The target was a tail assembly chaperone from Amycolatopsis, possibly a single domain of that protein.

Target sequence: MTNTYSLDSLKADLDKEFAPLKLEVAGEELVLRNLMRVGEKDREAVLGALKAVEALNIDEENTSPEDISVLARHIETILVIVTANGKGQKLADAVNGDVALSMRIVELWVEATQPGEAENSPA

Starting nanobody, numbered sequentially along the chain: EVQLVESGGGLVQPGGSLRLSCVGSGRLDSSYVLGWYRQAPGQEPEFLARIGPLGGTKYADSVKGRFTISRDLAKSTVYLQMDYLKPEDTAVYYCNAGNVLTSESAWGQGTQVTVSS

Modelled complex:
Amino acid sequence: MTNTYSLDSLKADLDKEFAPLKLEVAGEELVLRNLMRVGEKDREAVLGALKAVEALNIDEENTSPEDISVLARHIETILVIVTANGKGQKLADAVNGDVALSMRIVELWVEATQPGEAENSPA
Amino acid sequence: EVQLVESGGGLVQPGGSLRLSCVGSGRLDSSYVLGWYRQAPGQEPEFLARIGPLGGTKYADSVKGRFTISRDLAKSTVYLQMDYLKPEDTAVYYCNAGNVLTSESAWGQGTQVTVSS
């Protein structure tokens, strides 16, 4: 039977299934990929950054300037890794060490890349 | 795979407070988005709050300012502090954990909260 697909059409279908966050930066649309669309090495690096942030144990009572600097570096690492088409440094430059902004972007990225509503309903 | 168990529900007077807890059987590390939902009889489930991998929070407008989500990753526990409770808050409350690396998600069995005089 003729069941022919193109690689590009399959990629487009996966972009719908594993949606990214699209972010306008200096007139360019940057794409922060869903982790299911990122290679194993890069997923491991994101996990490493998340574990490093966890190890800082930062909360409203135990925050130091040094911990914030370390936090900022790990968040920047996540953003650089997940941004498509080699544009991670452009995003990092635009954020320019603004920790609150970088955290907000990761929060939006997580929300945009979460599984659909059916998977978030009570069982 | 993680399993979740809620506790802390019960009967409370209007204006009162409750703190719900949700414990994971596996480690709830920073790769999880953790959240709370509720469902009243005959209604659709309602999102209440979530806390992301980096500790960022989001709240539904209906509970903003009254409910606070928090977590203690060392105890694999997520909390919902509920203040200024109203009769409209009566529902079964569910916790949820979604793993951002694997897309795995889990729900608890729910805990009943009843607000009445």

All structures and binding outcomes described here are computational predictions, and none was measured.

## Round 1: Ser30Arg and Arg50His

The nanobody with Ser30Arg in CDR1 and Arg50His in CDR2 was predicted to bind more weakly than the starting design, which served as the baseline. Ser30 had hydrogen-bonded to the target's Glu54 and to the backbone of its Leu50, while Arg50 had formed a salt bridge with target Glu111. The variant could not be placed reliably on the target, leaving its contacts unknown and the two effects inseparable.

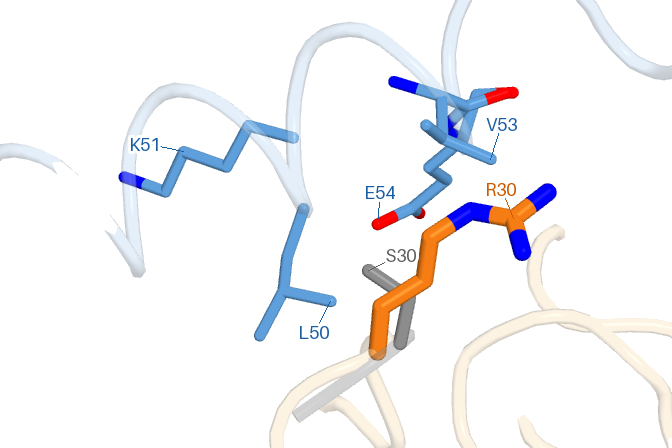
Ser30Arg overlaid on the baseline pose near Leu50, Val53 and Glu54, with the old side chain gray, the new one orange and target residues blue. These views use one predicted model apiece and draw its polar contacts as dashes; the text follows the consensus of the predictions, so the two can differ.

## Round 2: Asp29Arg and Ser30Glu

Together, the CDR1 replacements Asp29Arg and Ser30Glu underperformed in silico. Asp29 had only grazed target Glu54, whereas Ser30 had hydrogen-bonded to it. A glutamate at position 30 might be repelled by that acidic partner, but no dependable pose emerged to support the idea.

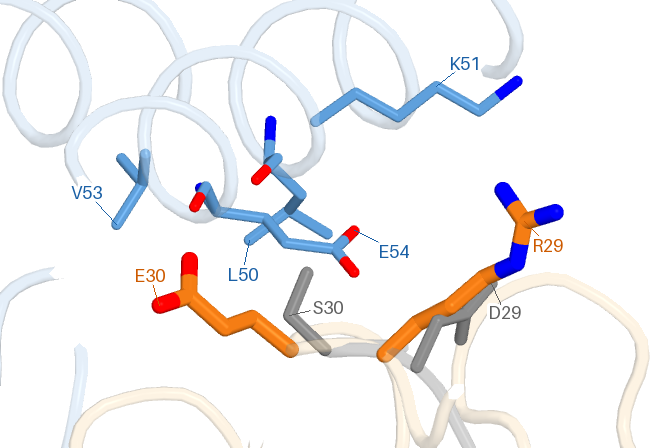
Asp29Arg and Ser30Glu beside target Leu50, Lys51, Val53 and Glu54.

## Round 3: Val100Pro

Val100Pro, in CDR3, was predicted to impair binding. The valine had made only marginal contact with target Leu35 and Val110, yet the variant's binding mode was uncertain. Proline restricts the backbone and removes its amide hydrogen, so the cost may have lain in the shape of the loop.

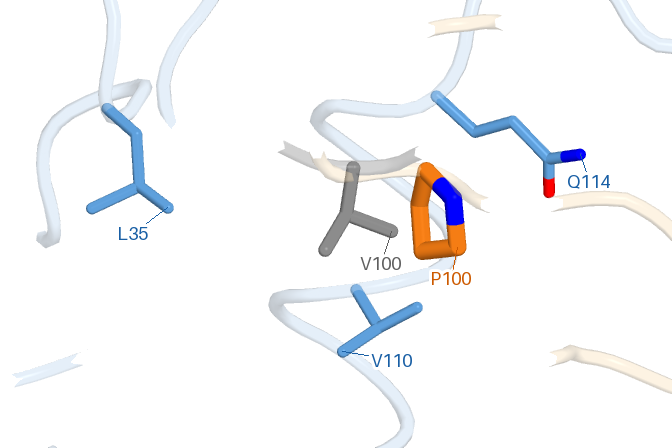
Val100Pro with target Leu35, Val110 and Gln114.

## Round 4: Asp29Asn and Ser30Gly

The combination of Asp29Asn and Ser30Gly was inferior by the score and yielded no trustworthy pose. Asparagine removed a negative charge near target Glu54, but glycine removed the hydroxyl with which Ser30 had bonded to the target. That loss, or a more flexible CDR1, could have been responsible.

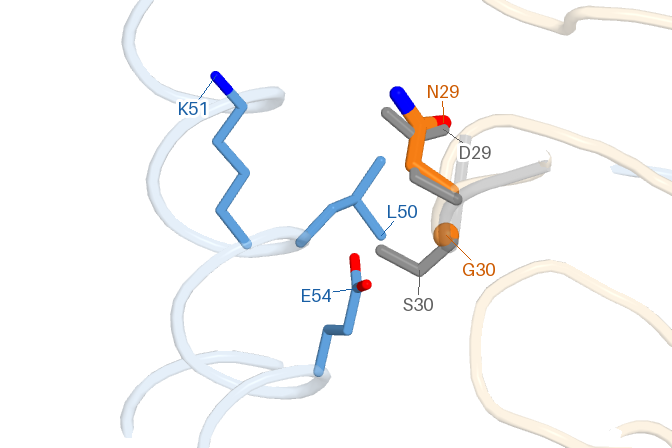
Asp29Asn and Ser30Gly superimposed on the baseline pose near target Leu50, Lys51 and Glu54.

## Round 5: Ser30Arg

On its own, Ser30Arg was predicted to be harmful. Although arginine could in principle pair with target Glu54, the complex was not modelled convincingly. Serine had sat close enough to bond to the backbone of target Leu50, suggesting a site poorly suited to a long, charged side chain.

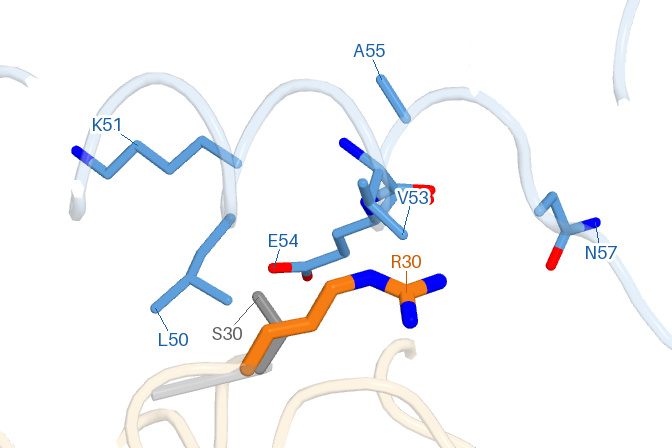
Ser30Arg laid onto the baseline pose beside target Leu50, Glu54 and Asn57.

## Round 6: Ser30Phe and Leu54Lys

Weaker binding was predicted when Ser30Phe was paired with Leu54Lys in CDR2. The nanobody's Leu54 had rested against Val53, Ile75 and Val106, a hydrophobic patch on the target's helices. Lysine would bring a charge into this patch, and phenylalanine lacks the hydrogen-bonding group of Ser30. With the pose unresolved, either could explain the result.

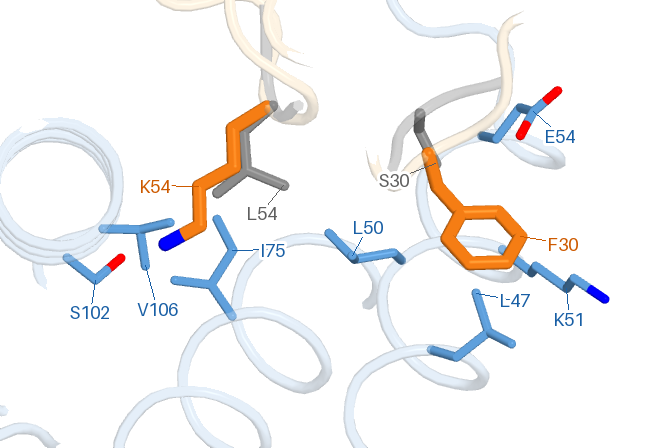
Ser30Phe and Leu54Lys overlaid on the baseline pose near target Leu50, Glu54, Ile75 and Val106.

## Round 7: Leu101Arg

The CDR3 replacement Leu101Arg underperformed the baseline in silico. Leucine had packed against target Leu47, and the arginine variant found no reliable position. A charged group was probably a poor partner for this nonpolar surface.

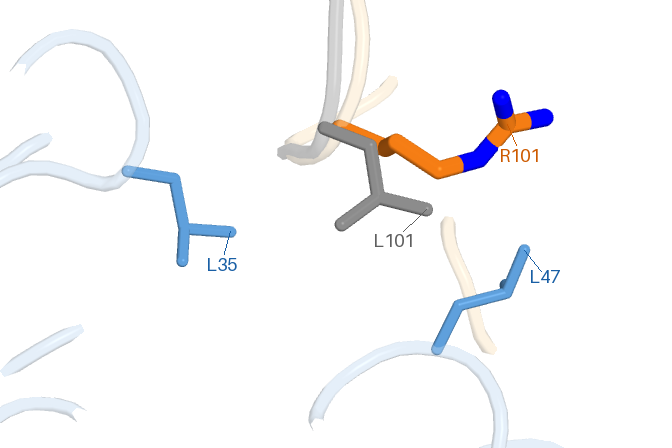
Leu101Arg superimposed on the baseline pose beside target Leu35 and Leu47.

## Round 8: Leu54Met

Leu54Met was predicted to weaken binding. Methionine kept the hydrophobic character with which leucine had met target Val53, Ile75 and Val106, but the resulting pose was too uncertain to interpret. Hydrophobicity alone appeared insufficient, perhaps because a slender, flexible chain filled the patch poorly. The starting design remained the baseline.

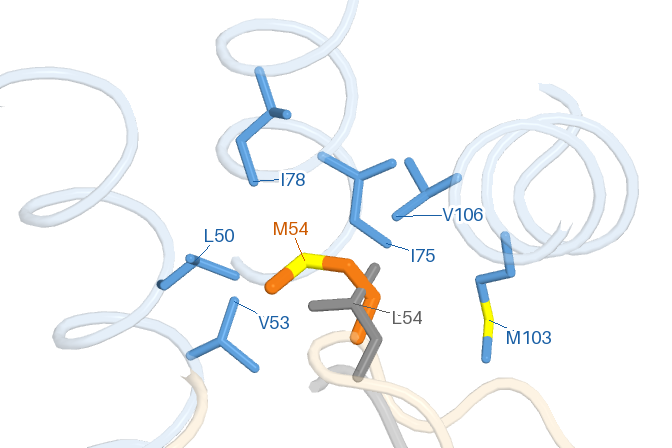
Leu54Met among target Leu50, Val53, Ile75, Ile78 and Val106.

## Round 9: Leu54Phe

With Leu54Phe, the nanobody was predicted to bind far more tightly. The ring kept leucine's contacts with target Val53, Ile75 and Val106 and also reached Leu50, Ile78 and Val110. A broad, rigid side chain seemingly filled this pocket between helices more completely.

Elsewhere, the backbone of nanobody Gly56 gained a hydrogen bond to target Glu107, and Leu101 came to lie against target Leu50, although Ser30 lost a hydrogen bond to Glu54. This variant became the baseline.

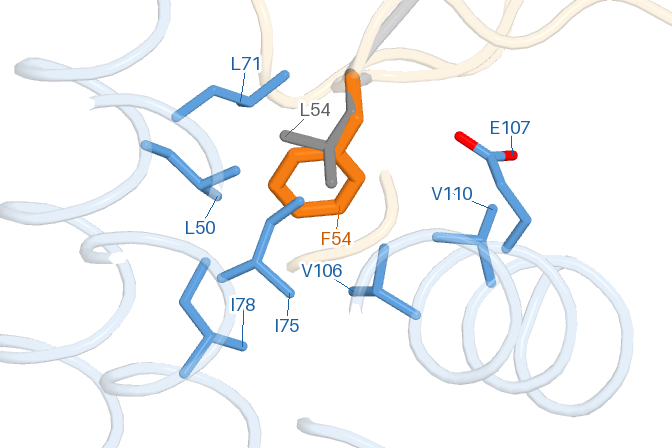
Leu54Phe with target Leu50, Ile75, Ile78, Val106 and Val110.

## Round 10: Ser103Ile

Ser103Ile, in CDR3, was inferior by the score and was not retained. Serine had lain against target Phe18, whereas isoleucine met Met36. The bond from Gly56 to target Glu107 disappeared, as did the packing of Leu101 on target Leu35, suggesting that the branched side chain had disturbed the wider fit.

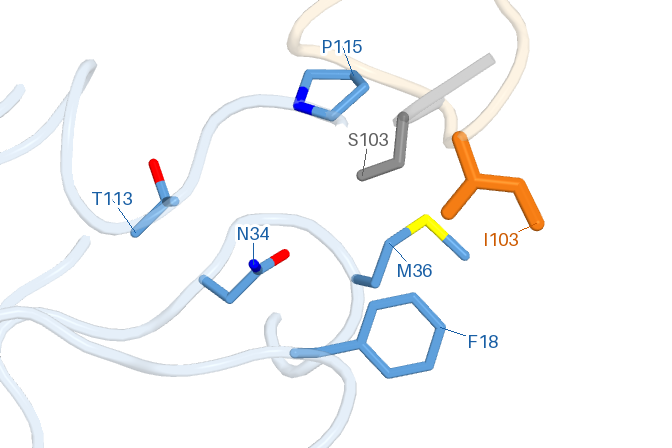
Ser103Ile near target Phe18, Met36 and Pro115.

## Round 11: Gly98Trp

Gly98Trp, also in CDR3, was predicted to improve binding and was carried forward. Glycine had scarcely reached target Pro115, while tryptophan packed against Thr113, Gln114 and Pro115, where a helix gives way to a loop. The indole probably covered surface that had been left unused.

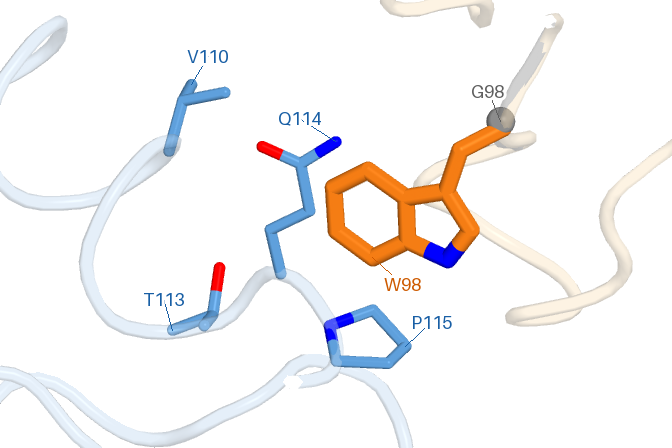
Gly98Trp beside target Thr113, Gln114 and Pro115.

## Round 12: Gly52Ser and Ser105Thr

The variant with Gly52Ser in CDR2 and Ser105Thr in CDR3 outperformed the baseline in silico and replaced it. Neither original residue had made steady contact. Ser52 now hydrogen-bonded to target Glu107 and packed against Val110, whereas Thr105 merely brushed Pro115, Glu119 and Asn120. Meanwhile, nanobody Arg50 lost its salt bridge to Glu111, and Pro53 its packing on Val110. The serine's contacts offered the more obvious explanation, but neither replacement was tested alone.

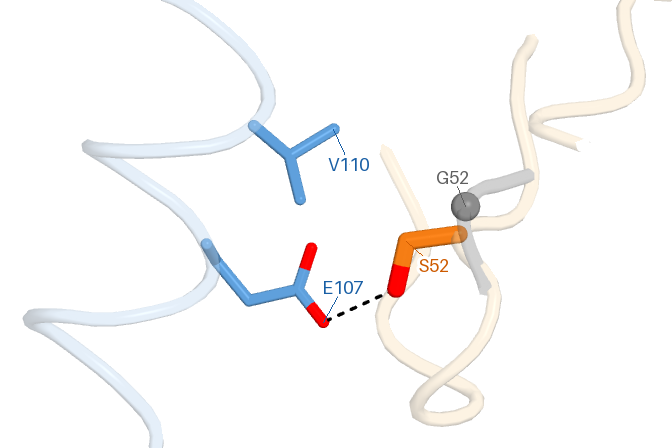
Gly52Ser with target Glu107 and Val110.

## Round 13: Phe54Leu and Thr105Ser

The paired reversions Phe54Leu and Thr105Ser were predicted to impair binding and were discarded. Leucine touched target Val53, Ile75, Met103 and Val106 but gave up Leu50, Ile78 and Val110, while Ser105 only skimmed Asn120. Nanobody Leu101 also lost its hold on target Arg43 and Leu50, and renewed contacts from Ser30 and Leu73 to Glu54 did not compensate. This agreed with round 9, although the threonine's share was not separated.

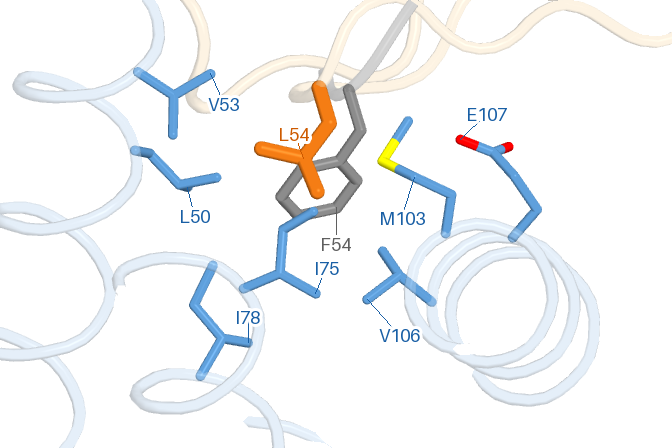
Phe54Leu among target Leu50, Val53, Ile75, Ile78, Met103 and Val106.

## Round 14: Arg50Gln and Leu101Ser

Arg50Gln with Leu101Ser left predicted binding about the same, and the baseline stood. Arg50, by then salt-bridged to target Glu107, gave way to a glutamine that hydrogen-bonded to Gln114. Ser101 kept contact with target Leu47 but lacked leucine's packing on Leu50 and its backbone bond to Arg43. Framework Leu73 gained contact with target Glu54. Neither original side chain seemed indispensable, though gains and losses may have cancelled.

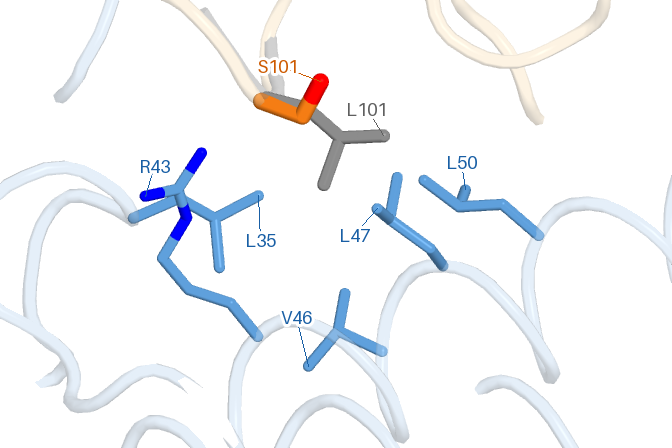
Leu101Ser near target Arg43, Leu47 and Leu50.

## Round 15: Asn96Asp

Asn96Asp, at the base of CDR3, was predicted to be harmless but offered no advantage and was not adopted. Asparagine had been in faint contact with target Asn120, and aspartate was equally peripheral to Gln114. The added charge presumably lay too far from the main interface to matter.

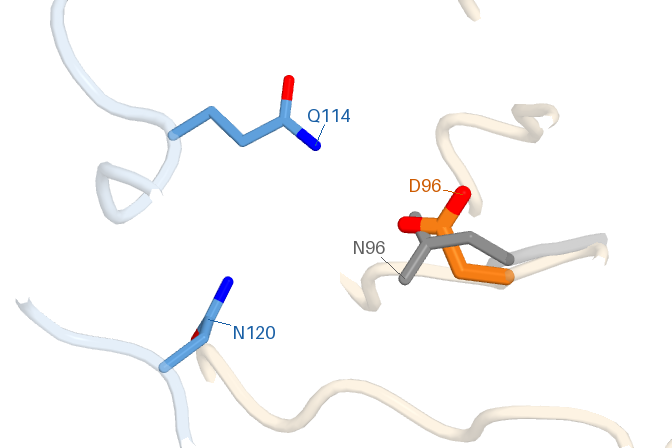
Asn96Asp with target Gln114 and Asn120.

## Round 16: Leu101Glu

The Leu101Glu variant was predicted to bind more weakly. Glutamate still touched target Leu47, but the packing on Leu50 and the backbone bond to Arg43 were gone. Serine had lost the same contacts in round 14 with no net penalty, albeit alongside another replacement. Taken with the arginine result, this pointed to charge of either sign as the likely liability.

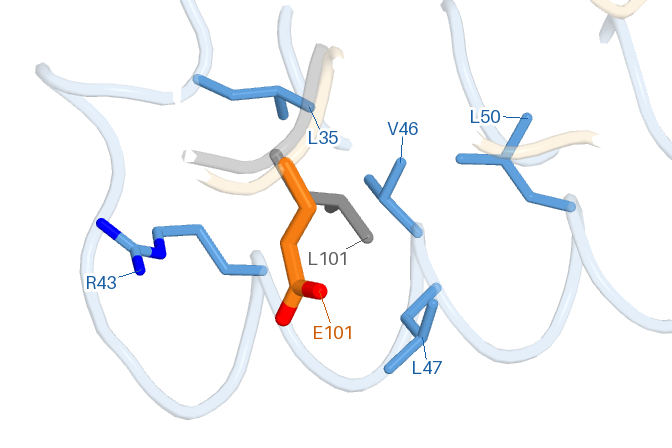
Leu101Glu beside target Arg43, Leu47 and Leu50.

## Round 17: Ser30Asn

Ser30Asn was superior by the score and entered the baseline. Like serine, asparagine hydrogen-bonded to the backbone of target Leu50 and packed against Glu54, and it added a bond from its own backbone to Glu54. Nanobody Val33, Pro53 and Leu73 gained packing on target Val110, Leu50 and Glu54, respectively. An unfavorable approach of Asp29 to Glu54 was relieved, although Phe54 lost contact with target Val53. A compact, neutral amide may have preserved the polar anchor while letting neighboring residues settle.

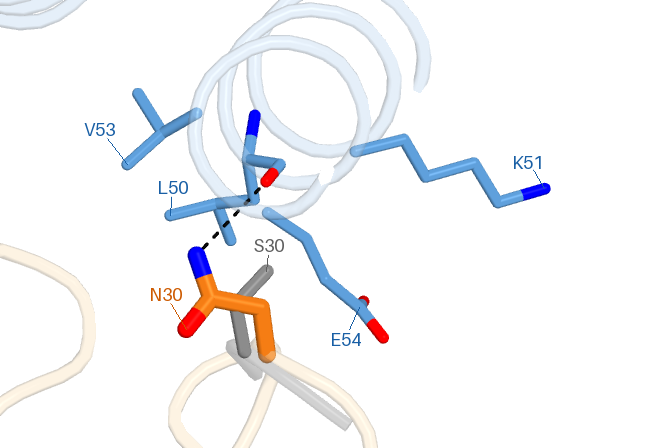
Ser30Asn with target Leu50, Lys51, Val53 and Glu54.

## Round 18: Leu101Val

Leu101Val made no appreciable difference to predicted binding, and leucine was kept. The shorter valine retained target Leu47 but no longer reached Leu50. That contact thus appeared dispensable, consistent with a position more sensitive to charge than to size.

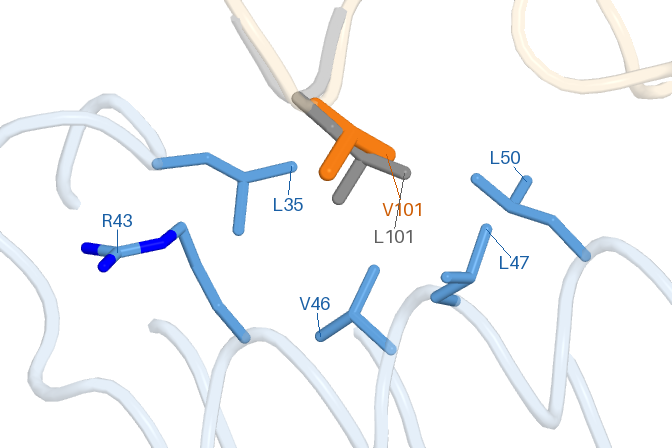
Leu101Val near target Leu35, Leu47 and Leu50.

## The final design

The best design was that of round 17, carrying Ser30Asn, Gly52Ser, Leu54Phe, Gly98Trp and Ser105Thr. It was predicted to bind far more tightly than the starting nanobody, and its interface was modelled with confidence.

Final sequence: EVQLVESGGGLVQPGGSLRLSCVGSGRLDNSYVLGWYRQAPGQEPEFLARISPFGGTKYADSVKGRFTISRDLAKSTVYLQMDYLKPEDTAVYYCNAWNVLTSETAWGQGTQVTVSS

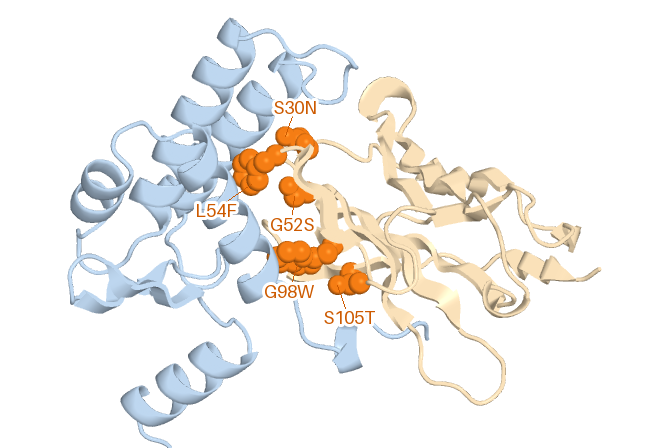
The final complex, with the target pale blue, the nanobody pale orange and side chains that differ from the start shown as orange spheres.

## What the predictions favor

Above all, the predictions favored an aromatic ring at nanobody position 54, filling the pocket formed by target Leu50, Ile75, Ile78, Val106 and Val110. Phenylalanine surpassed leucine there, whereas methionine fell short. Tryptophan at position 98 added a further aromatic contact along target Thr113 to Pro115.

Around the pocket, compact polar residues were preferred. Asparagine at position 30 engaged the target's Leu50 backbone and Glu54, and serine at 52, introduced together with Thr105, bonded to Glu107. In the final model, nanobody Arg27, Arg50, Lys58 and Arg71 paired with target Glu54, Glu107, Glu111 and Asp59, respectively. Framework Tyr37, Pro45, Tyr94 and Trp107 held the target's tail from Asn120 to Pro122. Of these basic and framework residues, only Arg50 was varied.

Position 101, facing target Leu47, was best left uncharged, with leucine and valine about equal. The predictions argued against arginine or glutamate there, arginine at 30, proline at 100 and isoleucine at 103. Glutamate, glycine or phenylalanine at 30, histidine at 50 and lysine at 54 appeared only in unfavorable pairs, so the case against each was less certain.